The target was an SMI1/KNR4 family protein from Actinomycetota, or possibly one domain of it. Its sequence was: MRDVVTLAAEALADAGAWLEPGLSGAELSAVQAKWGIVFCADHAALLSIGVPVGDGWLDWRHDPDEKVRERLRAPVDGLLFDVTHNEFWPASWGERPADGEAATERAATVLAGWPRLLPLFGHRYLPAGPYPTPSPVLSVVQSDVIWYGSDLLEWVQREFLGVPLPGHTARPDIANWSWLADGYDDYDL

The starting design was a 65-residue minibinder: MAKVIVTVEYKGREAEVEFKLKNSLLSSKTVWRKGRKAARRELFKEFGLDVPDFAIYIKSIEVER

Predicted starting complex, target first:
């Protein structure tokens, strides 16, 4: 029985994605060291099979440093944008400071403690490692966070093949990001 | 940035919601998704209605820079 990541990579190729040769172990280590990140096992496995490139993808081997930096910042920057512009302030953060700069600084401090999300495709993210297999996929657009697959294969099927997600798929926990994805706690948007 | 104004309807009740998007995130898909989420919140706030996102009808969308 073939694993989920191999099936996902095949589905990507079948859907027309352009995959460059996968990262060697040395290349993977270098990317992780350069950016101070750890790919979760599923993400590392995908990138070892092939590096998808083109519209929406991040080419970890060749894209300019500025693009990579922007994509790495995007989930947190999006939440901070909503703190500033859309009254985003979860009840669990306590009373919002009246001073706008103080509110942004407090939000940034809290968000620095959240698990990191690493860019996959478009607005889709995987949790940084270590993280158990299978890794879920989140869609993150500012504070609009939704589950986009319980694993990479479900994600590919939804994203590129038009297959709806199963109604009763278990959602593995990604602390803090999970409750944004799950509910009403954020009525202050 | 873009300011988005969405007018929605549910069972004869109308609501207008407003939110900001970064220009790099502005698309019909992101506008519809955020618009429905904001409308669900507003319908709950104004009328006490707990309406699923998919049941909300979007009547109009206005985007301002």
């Amino acid at each position: 029985m073939r694993d989920v990541v191999t099936l996902a990579a095949e589905a990507l190729a079948d859907a027309g994605a352009w995959l460059e040769p996968g990262l060697s172990g040395a290349e993977l280590s270098a990317v992780q060291a350069k950016w101070g990140i750890v790919f979760c096992a599923d993400h590392a496995a995908l990138l070892s099979i092939g590096v998808p490139v083109g519209d929406g993808w991040l080419d970890w081997r060749h894209d300019p440093d500025e693009k990579v930096r922007e994509r790495l910042r995007a989930p947190v920057d999006g939440l901070l944008f909503d703190v500033t512009h859309n009254e985003f302030w979860p009840a669990s953060w306590g009373e919002r400071p009246a001073d706008g700069e103080a509110a942004t600084e407090r939000a940034a401090t809290v968000l620095a403690g959240w698990p990191r999300l690493l860019p996959l495709f478009g607005h889709r993210y995987l949790p940084a490692g270590p993280y158990p297999t299978p890794s879920p996929v989140l869609s993150v657009v500012q504070s609009d966070v939704i589950w986009y697959g319980s694993d990479l294969l479900e994600w590919v099927q939804r994203e590129f093949l038009g297959v709806p997600l199963p109604g009763h798929t278990a959602r593995p926990d990604i602390a803090n990001w999970s409750w944004l994805a799950d509910g009403y706690d954020d009525y202050d948007l | 940035m873009a300011k988005v104004i969405v007018t929605v309807e549910y069972k004869g009740r109308e609501a207008e919601v407003e939110f900001k998007l970064k220009n790099s995130l502005l698309s019909s898909k992101t506008v519809w998704r955020k618009g429905r989420k904001a409308a669900r919140r507003e319908l709950f706030k104004e009328f006490g209605l707990d309406v699923p996102d998919f049941a909300i009808y979007i009547k109009s969308i206005e985007v301002e820079r």

The site on the target included a helical patch around Phe81 and His85, a strand and loop segment from Val141 to Asp144, and an acidic, partly aromatic tail from Asp182 to Leu189. The binder met the patch with Met1, Lys20 and Lys22, and faced the other regions mainly with its first helix. All structures here were computed, and every verdict on binding came from a prediction rather than a measurement. Each variant was compared with its parent, the best design up to that point.

R40K was likely a wash. Arg40, on the binder's helix, had hydrogen-bonded to and rested against the target's Tyr184, whereas the shorter lysine found no lasting partner. Binder Arg41 also let go of target Leu189. These contacts seemed dispensable, and the starting design remained the parent.

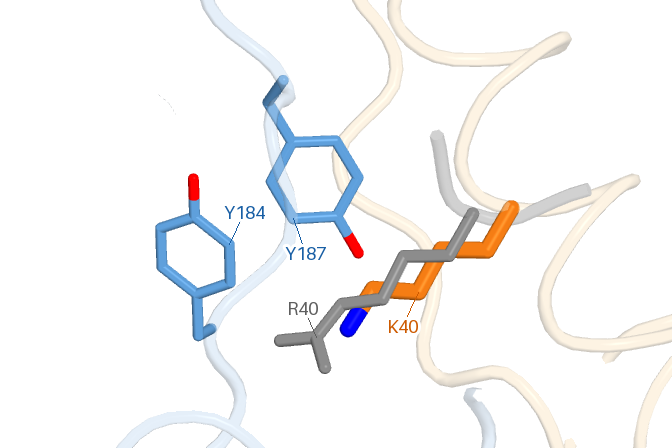
R40K near target Tyr184 and Tyr187, with the old side chain gray, the new one orange and target residues blue. Throughout, dashed lines are the polar contacts of just the one model drawn; the text follows the consensus of the predictions, so the two can differ.

Predicted affinity fell following M1Q and K29R. Binder Met1 had lain against target Phe81 and His85, while Lys29, on the helix, had hydrogen-bonded to target Tyr148 near the like-charged Arg124. The variant could not be placed reliably, so neither mutation could be singled out, and both were dropped.

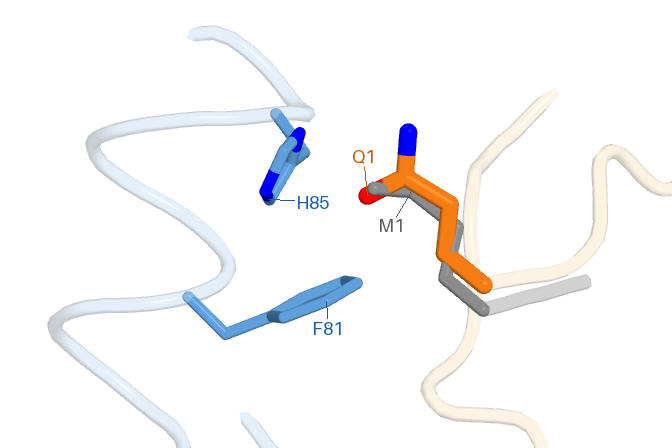
M1Q beside target Phe81 and His85.

M1I, K37R and R41N together hindered modelled binding. Binder Lys37 had only grazed the target near Asp144, but Arg41 had reached the tail backbone at Tyr187 and Leu189. Asparagine may have been too short for that, and branched isoleucine may have fitted poorly at position 1, though the uncertain pose left both ideas untested.

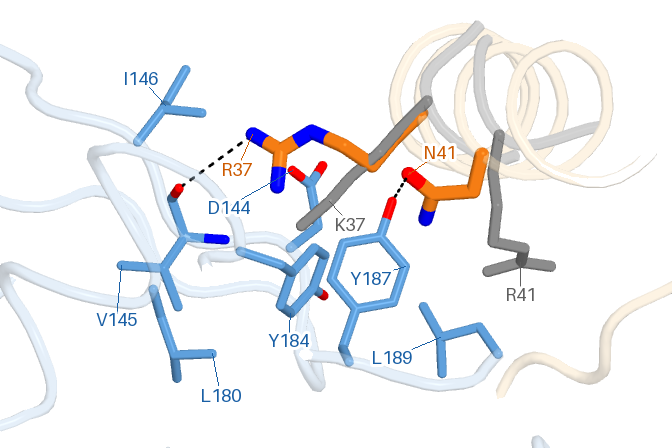
K37R and R41N among target Asp144, Tyr184, Tyr187 and Leu189.

The pair L21H and K22R was a predicted setback. Leu21, on the binder's second strand, had little contact with the target. The next residue, Lys22, leaned on target Phe81 and made a backbone hydrogen bond to Gln142. No dependable pose emerged, but a polar ring at position 21 might have unsettled the strand leading into that bond.

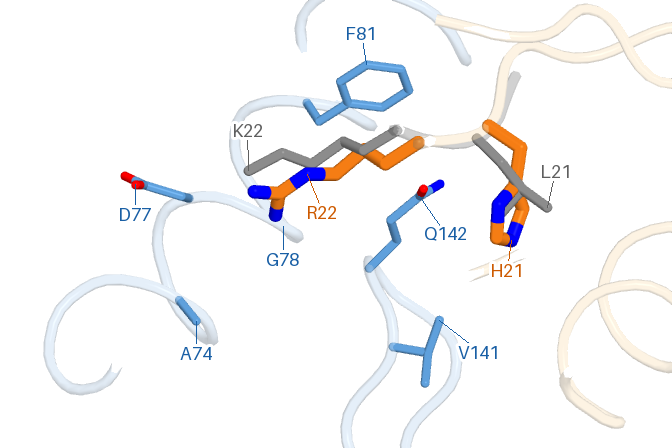
L21H and K22R near target Phe81, Val141 and Gln142.

Computed affinity dropped sharply after K22G, R40Q and R41F. Glycine removed the side chain that had covered target Phe81, and phenylalanine lacked the side-chain donors that Arg41 had offered the tail. Either could have mattered, as could the change opposite target Tyr184, but the complex was too uncertain to tell.

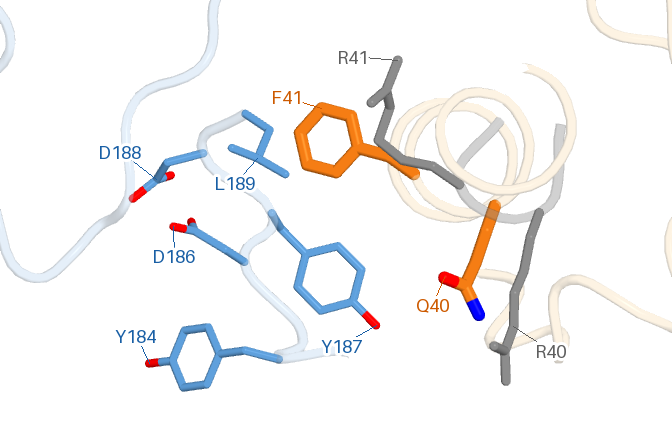
R40Q and R41F facing target Tyr184, Tyr187 and Leu189.

In the prediction, K22I, K29F and R40I were jointly binding-neutral. Binder Ile22 kept the backbone bond to target Gln142 and nestled against both that residue and Phe81, suggesting that position 22 did not need a charge. Phe29 and Ile40 made no persistent contacts, giving up the bonds to target Tyr148 and Tyr184. Gains and losses may have cancelled, and the parent stood.

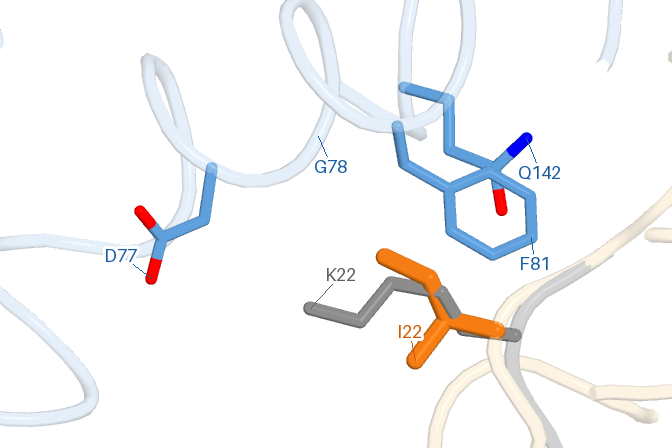
K22I beside target Phe81 and Gln142.

F19H, L21F and K22T were likely a step backward. Binder Phe19 and Leu21 had only skimmed the target, so replacing them may have disturbed the binder's own packing. Threonine also offered target Phe81 less hydrocarbon than lysine had. Without a trustworthy pose, these remained guesses.

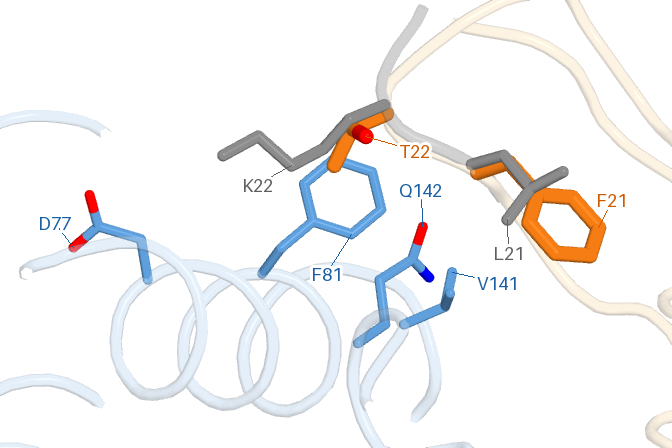
L21F and K22T near target Phe81, Val141 and Gln142.

Predicted affinity held steady with M1Q and K20Y. Binder Gln1 stayed against target Phe81 and His85 and added a hydrogen bond to His85. Tyr20 covered the same rings and, like the lysine before it, kept backbone bonds to Asn86 and Gln142, which in principle many side chains would allow. The pose shifted, trading the tail contacts of binder Arg41 for others along the helix, and the variant was not adopted.

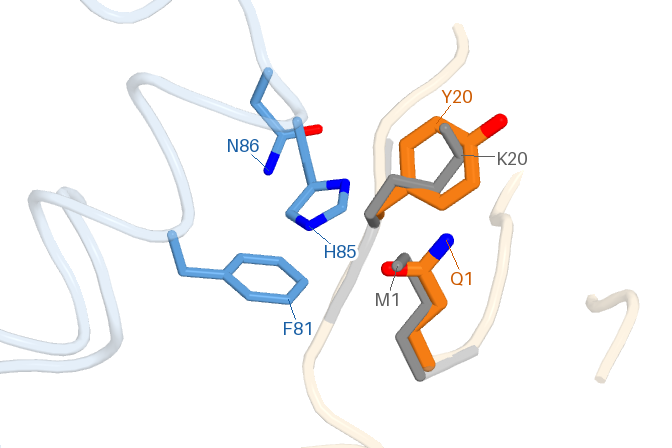
M1Q and K20Y at target Phe81, His85 and Asn86.

K20R, L21A and F44Y hurt binding in the model. Arginine kept the charge at position 20, alanine stripped most of the side chain from position 21, and tyrosine added a hydroxyl where binder Phe44 had touched target Tyr187. The variant's placement was too doubtful to show which was responsible.

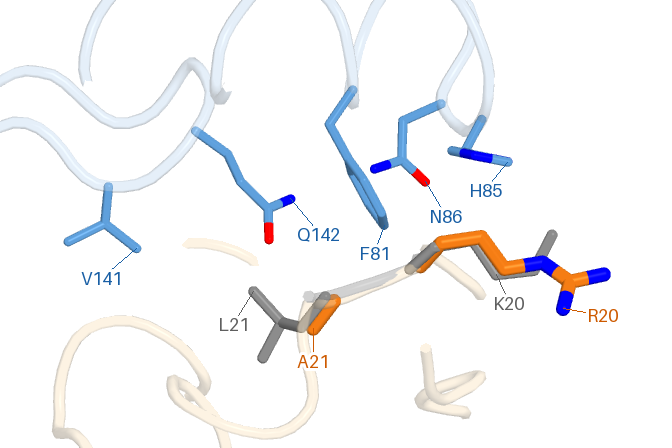
K20R and L21A near target Phe81, His85, Asn86 and Gln142.

M1N alone was a predicted setback, and it left the binder without a reliable pose. Methionine had spanned target Phe81 and His85, and glutamine had done so alongside Tyr20. The shorter, polar asparagine probably could not cover those rings as well.

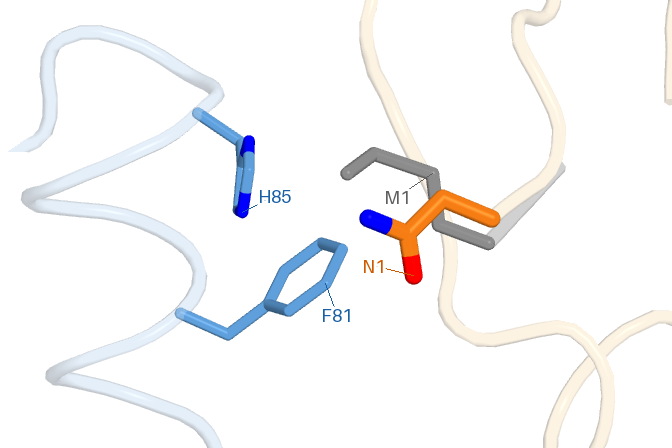
M1N beside target Phe81 and His85.

Computed affinity rose greatly following R33Q. Binder Arg33 had touched target Asp144 and Ile146, but it also sat near the positive Arg124 and Arg158. Neutral glutamine hydrogen-bonded to Ser139 and the Asp144 backbone and fitted against Val141 and Ile146. Binder Lys29 also gained a salt bridge to target Glu159. Relief of charge repulsion and a better fit for the smaller side chain were both plausible causes. This variant became the parent.

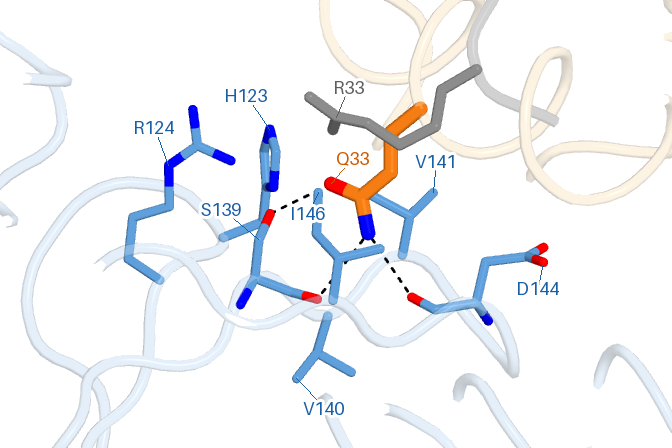
R33Q among target Arg124, Ser139, Val141, Asp144 and Ile146.

Adding T30I, R40K and I56E helped modelled binding. Binder Ile30 lost threonine's contact with target His123 but stayed on Val141, a natural partner for a nonpolar side chain. Lys40 left target Tyr184 and only brushed Tyr187, while loop position 56 had no lasting target contact before or after. The pose shifted: binder Lys22 settled against target Gln142, Lys29 lost its salt bridge, and Gln33 left Ser139 for the tail. The contacts did not clearly explain the gain, and all three mutations were carried forward.

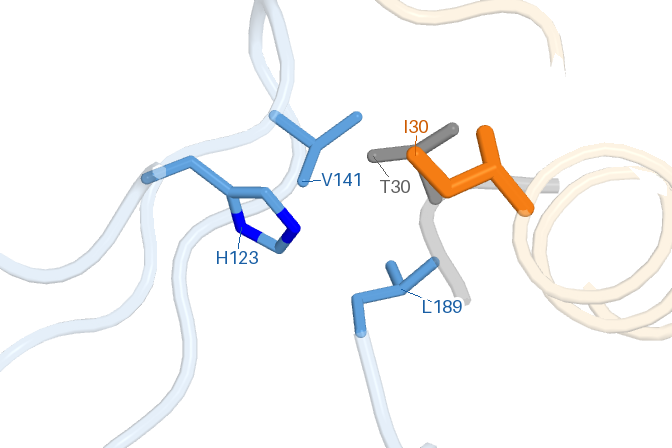
T30I near target His123, Val141 and Leu189.

F19Y, L21Q and Q33R were likely a loss. Binder Tyr19 stayed at the fringe, and Gln21 gained a hydrogen bond to target Gln142. The restored Arg33 formed a salt bridge with target Asp144 but gave up glutamine's bond to the Asp188 backbone. The result agreed with a preference for glutamine at 33, although the strand mutations could also have been costly. New polar contacts had not been enough, and the parent was kept.

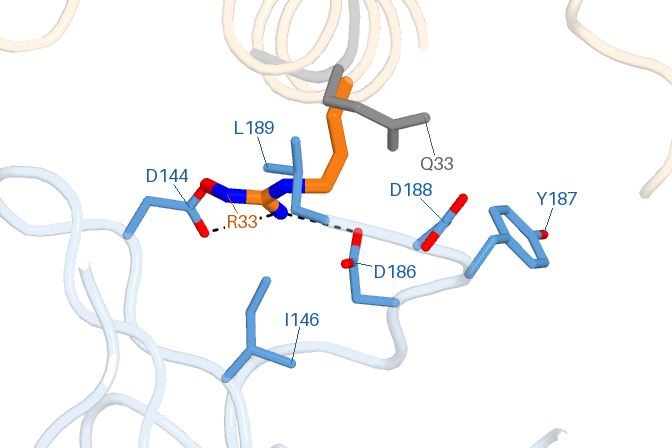
Q33R among target Asp144, Ile146, Asp188 and Leu189.

Predicted affinity fell steeply with F19T and L21K, and no credible pose was found. Neither original residue had much contact with the target, so lost contacts explained little. More probably, putting polar or charged side chains in place of these hydrophobic ones destabilized the binder's strand.

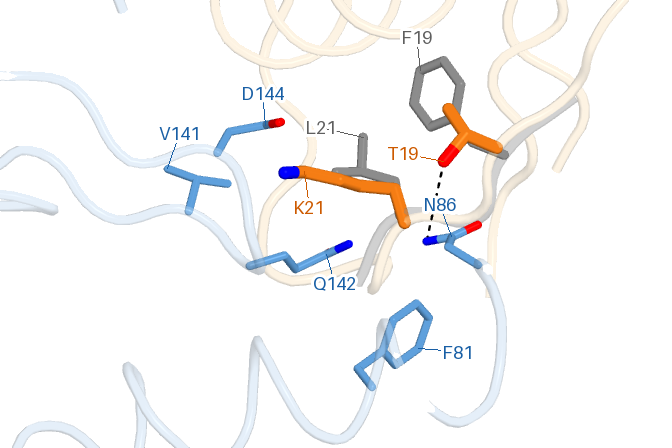
F19T and L21K near target Phe81, Asn86 and Gln142.

L21V and K22L together aided binding in the model. Binder Val21 remained peripheral, but it was nonpolar and of a shape that strands favor. Leu22 kept lysine's contacts with target Phe81 and Gln142, including the backbone bond, with a fully hydrophobic side chain. Binder Gln33 also gained contact with target Tyr187, and Lys34 with Val141. The credit belonged to the pair, and both were kept.

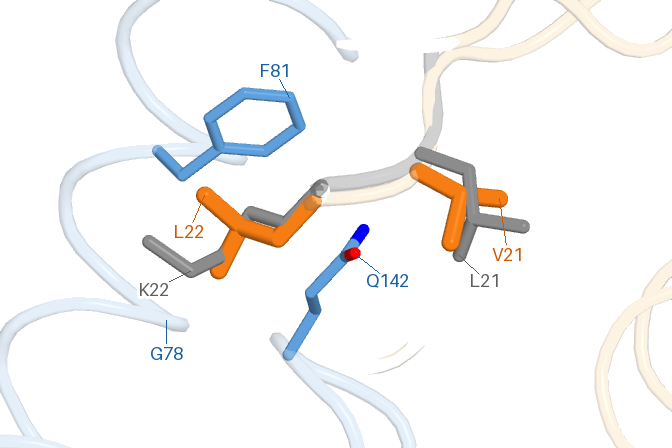
L21V and K22L near target Gly78, Phe81 and Gln142.

That variant was the best overall, carrying L21V, K22L, T30I, R33Q, R40K and I56E. It had a confidently modelled interface and was predicted to bind far better than the starting design. Its sequence was: MAKVIVTVEYKGREAEVEFKVLNSLLSSKIVWQKGRKAAKRELFKEFGLDVPDFAEYIKSIEVER

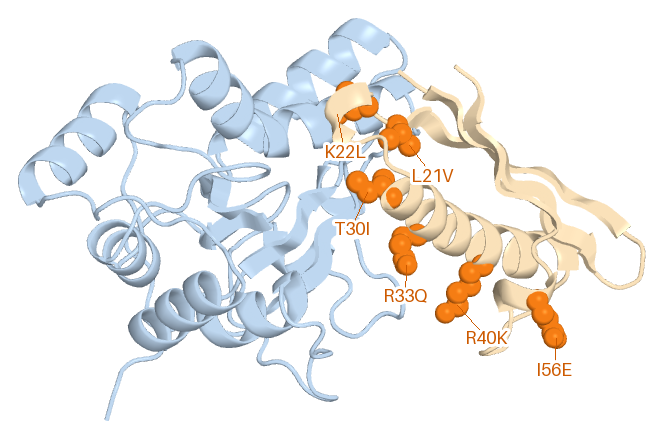
The final complex, with the target pale blue, the binder pale orange and the side chains that differ from the start as orange spheres.

At the target's Phe81 and His85, the predictions favored side chains long enough to cover the rings: methionine at binder position 1, lysine or a tolerated tyrosine at 20, and leucine at 22. The backbone at 20 and 22 anchored this region to target Asn86 and Gln142. Nonpolar Leu25 and Ile30 covered target Val141, while neutral Gln33, the clearest single gain, ended up against the tail. Binder Lys29, Lys34 and Lys37 finished in salt bridges with the target's Asp188, Asp144 and Asp182, whereas position 40 could do without arginine.

The predictions argued against asparagine at position 1 and arginine at 33. Less directly, since those mutations came in groups, they disfavored shortening position 22 to glycine or threonine and replacing Arg41 with asparagine or phenylalanine. They also favored keeping Phe19 and a medium-sized aliphatic residue at 21, even though both lay at the edge of the interface.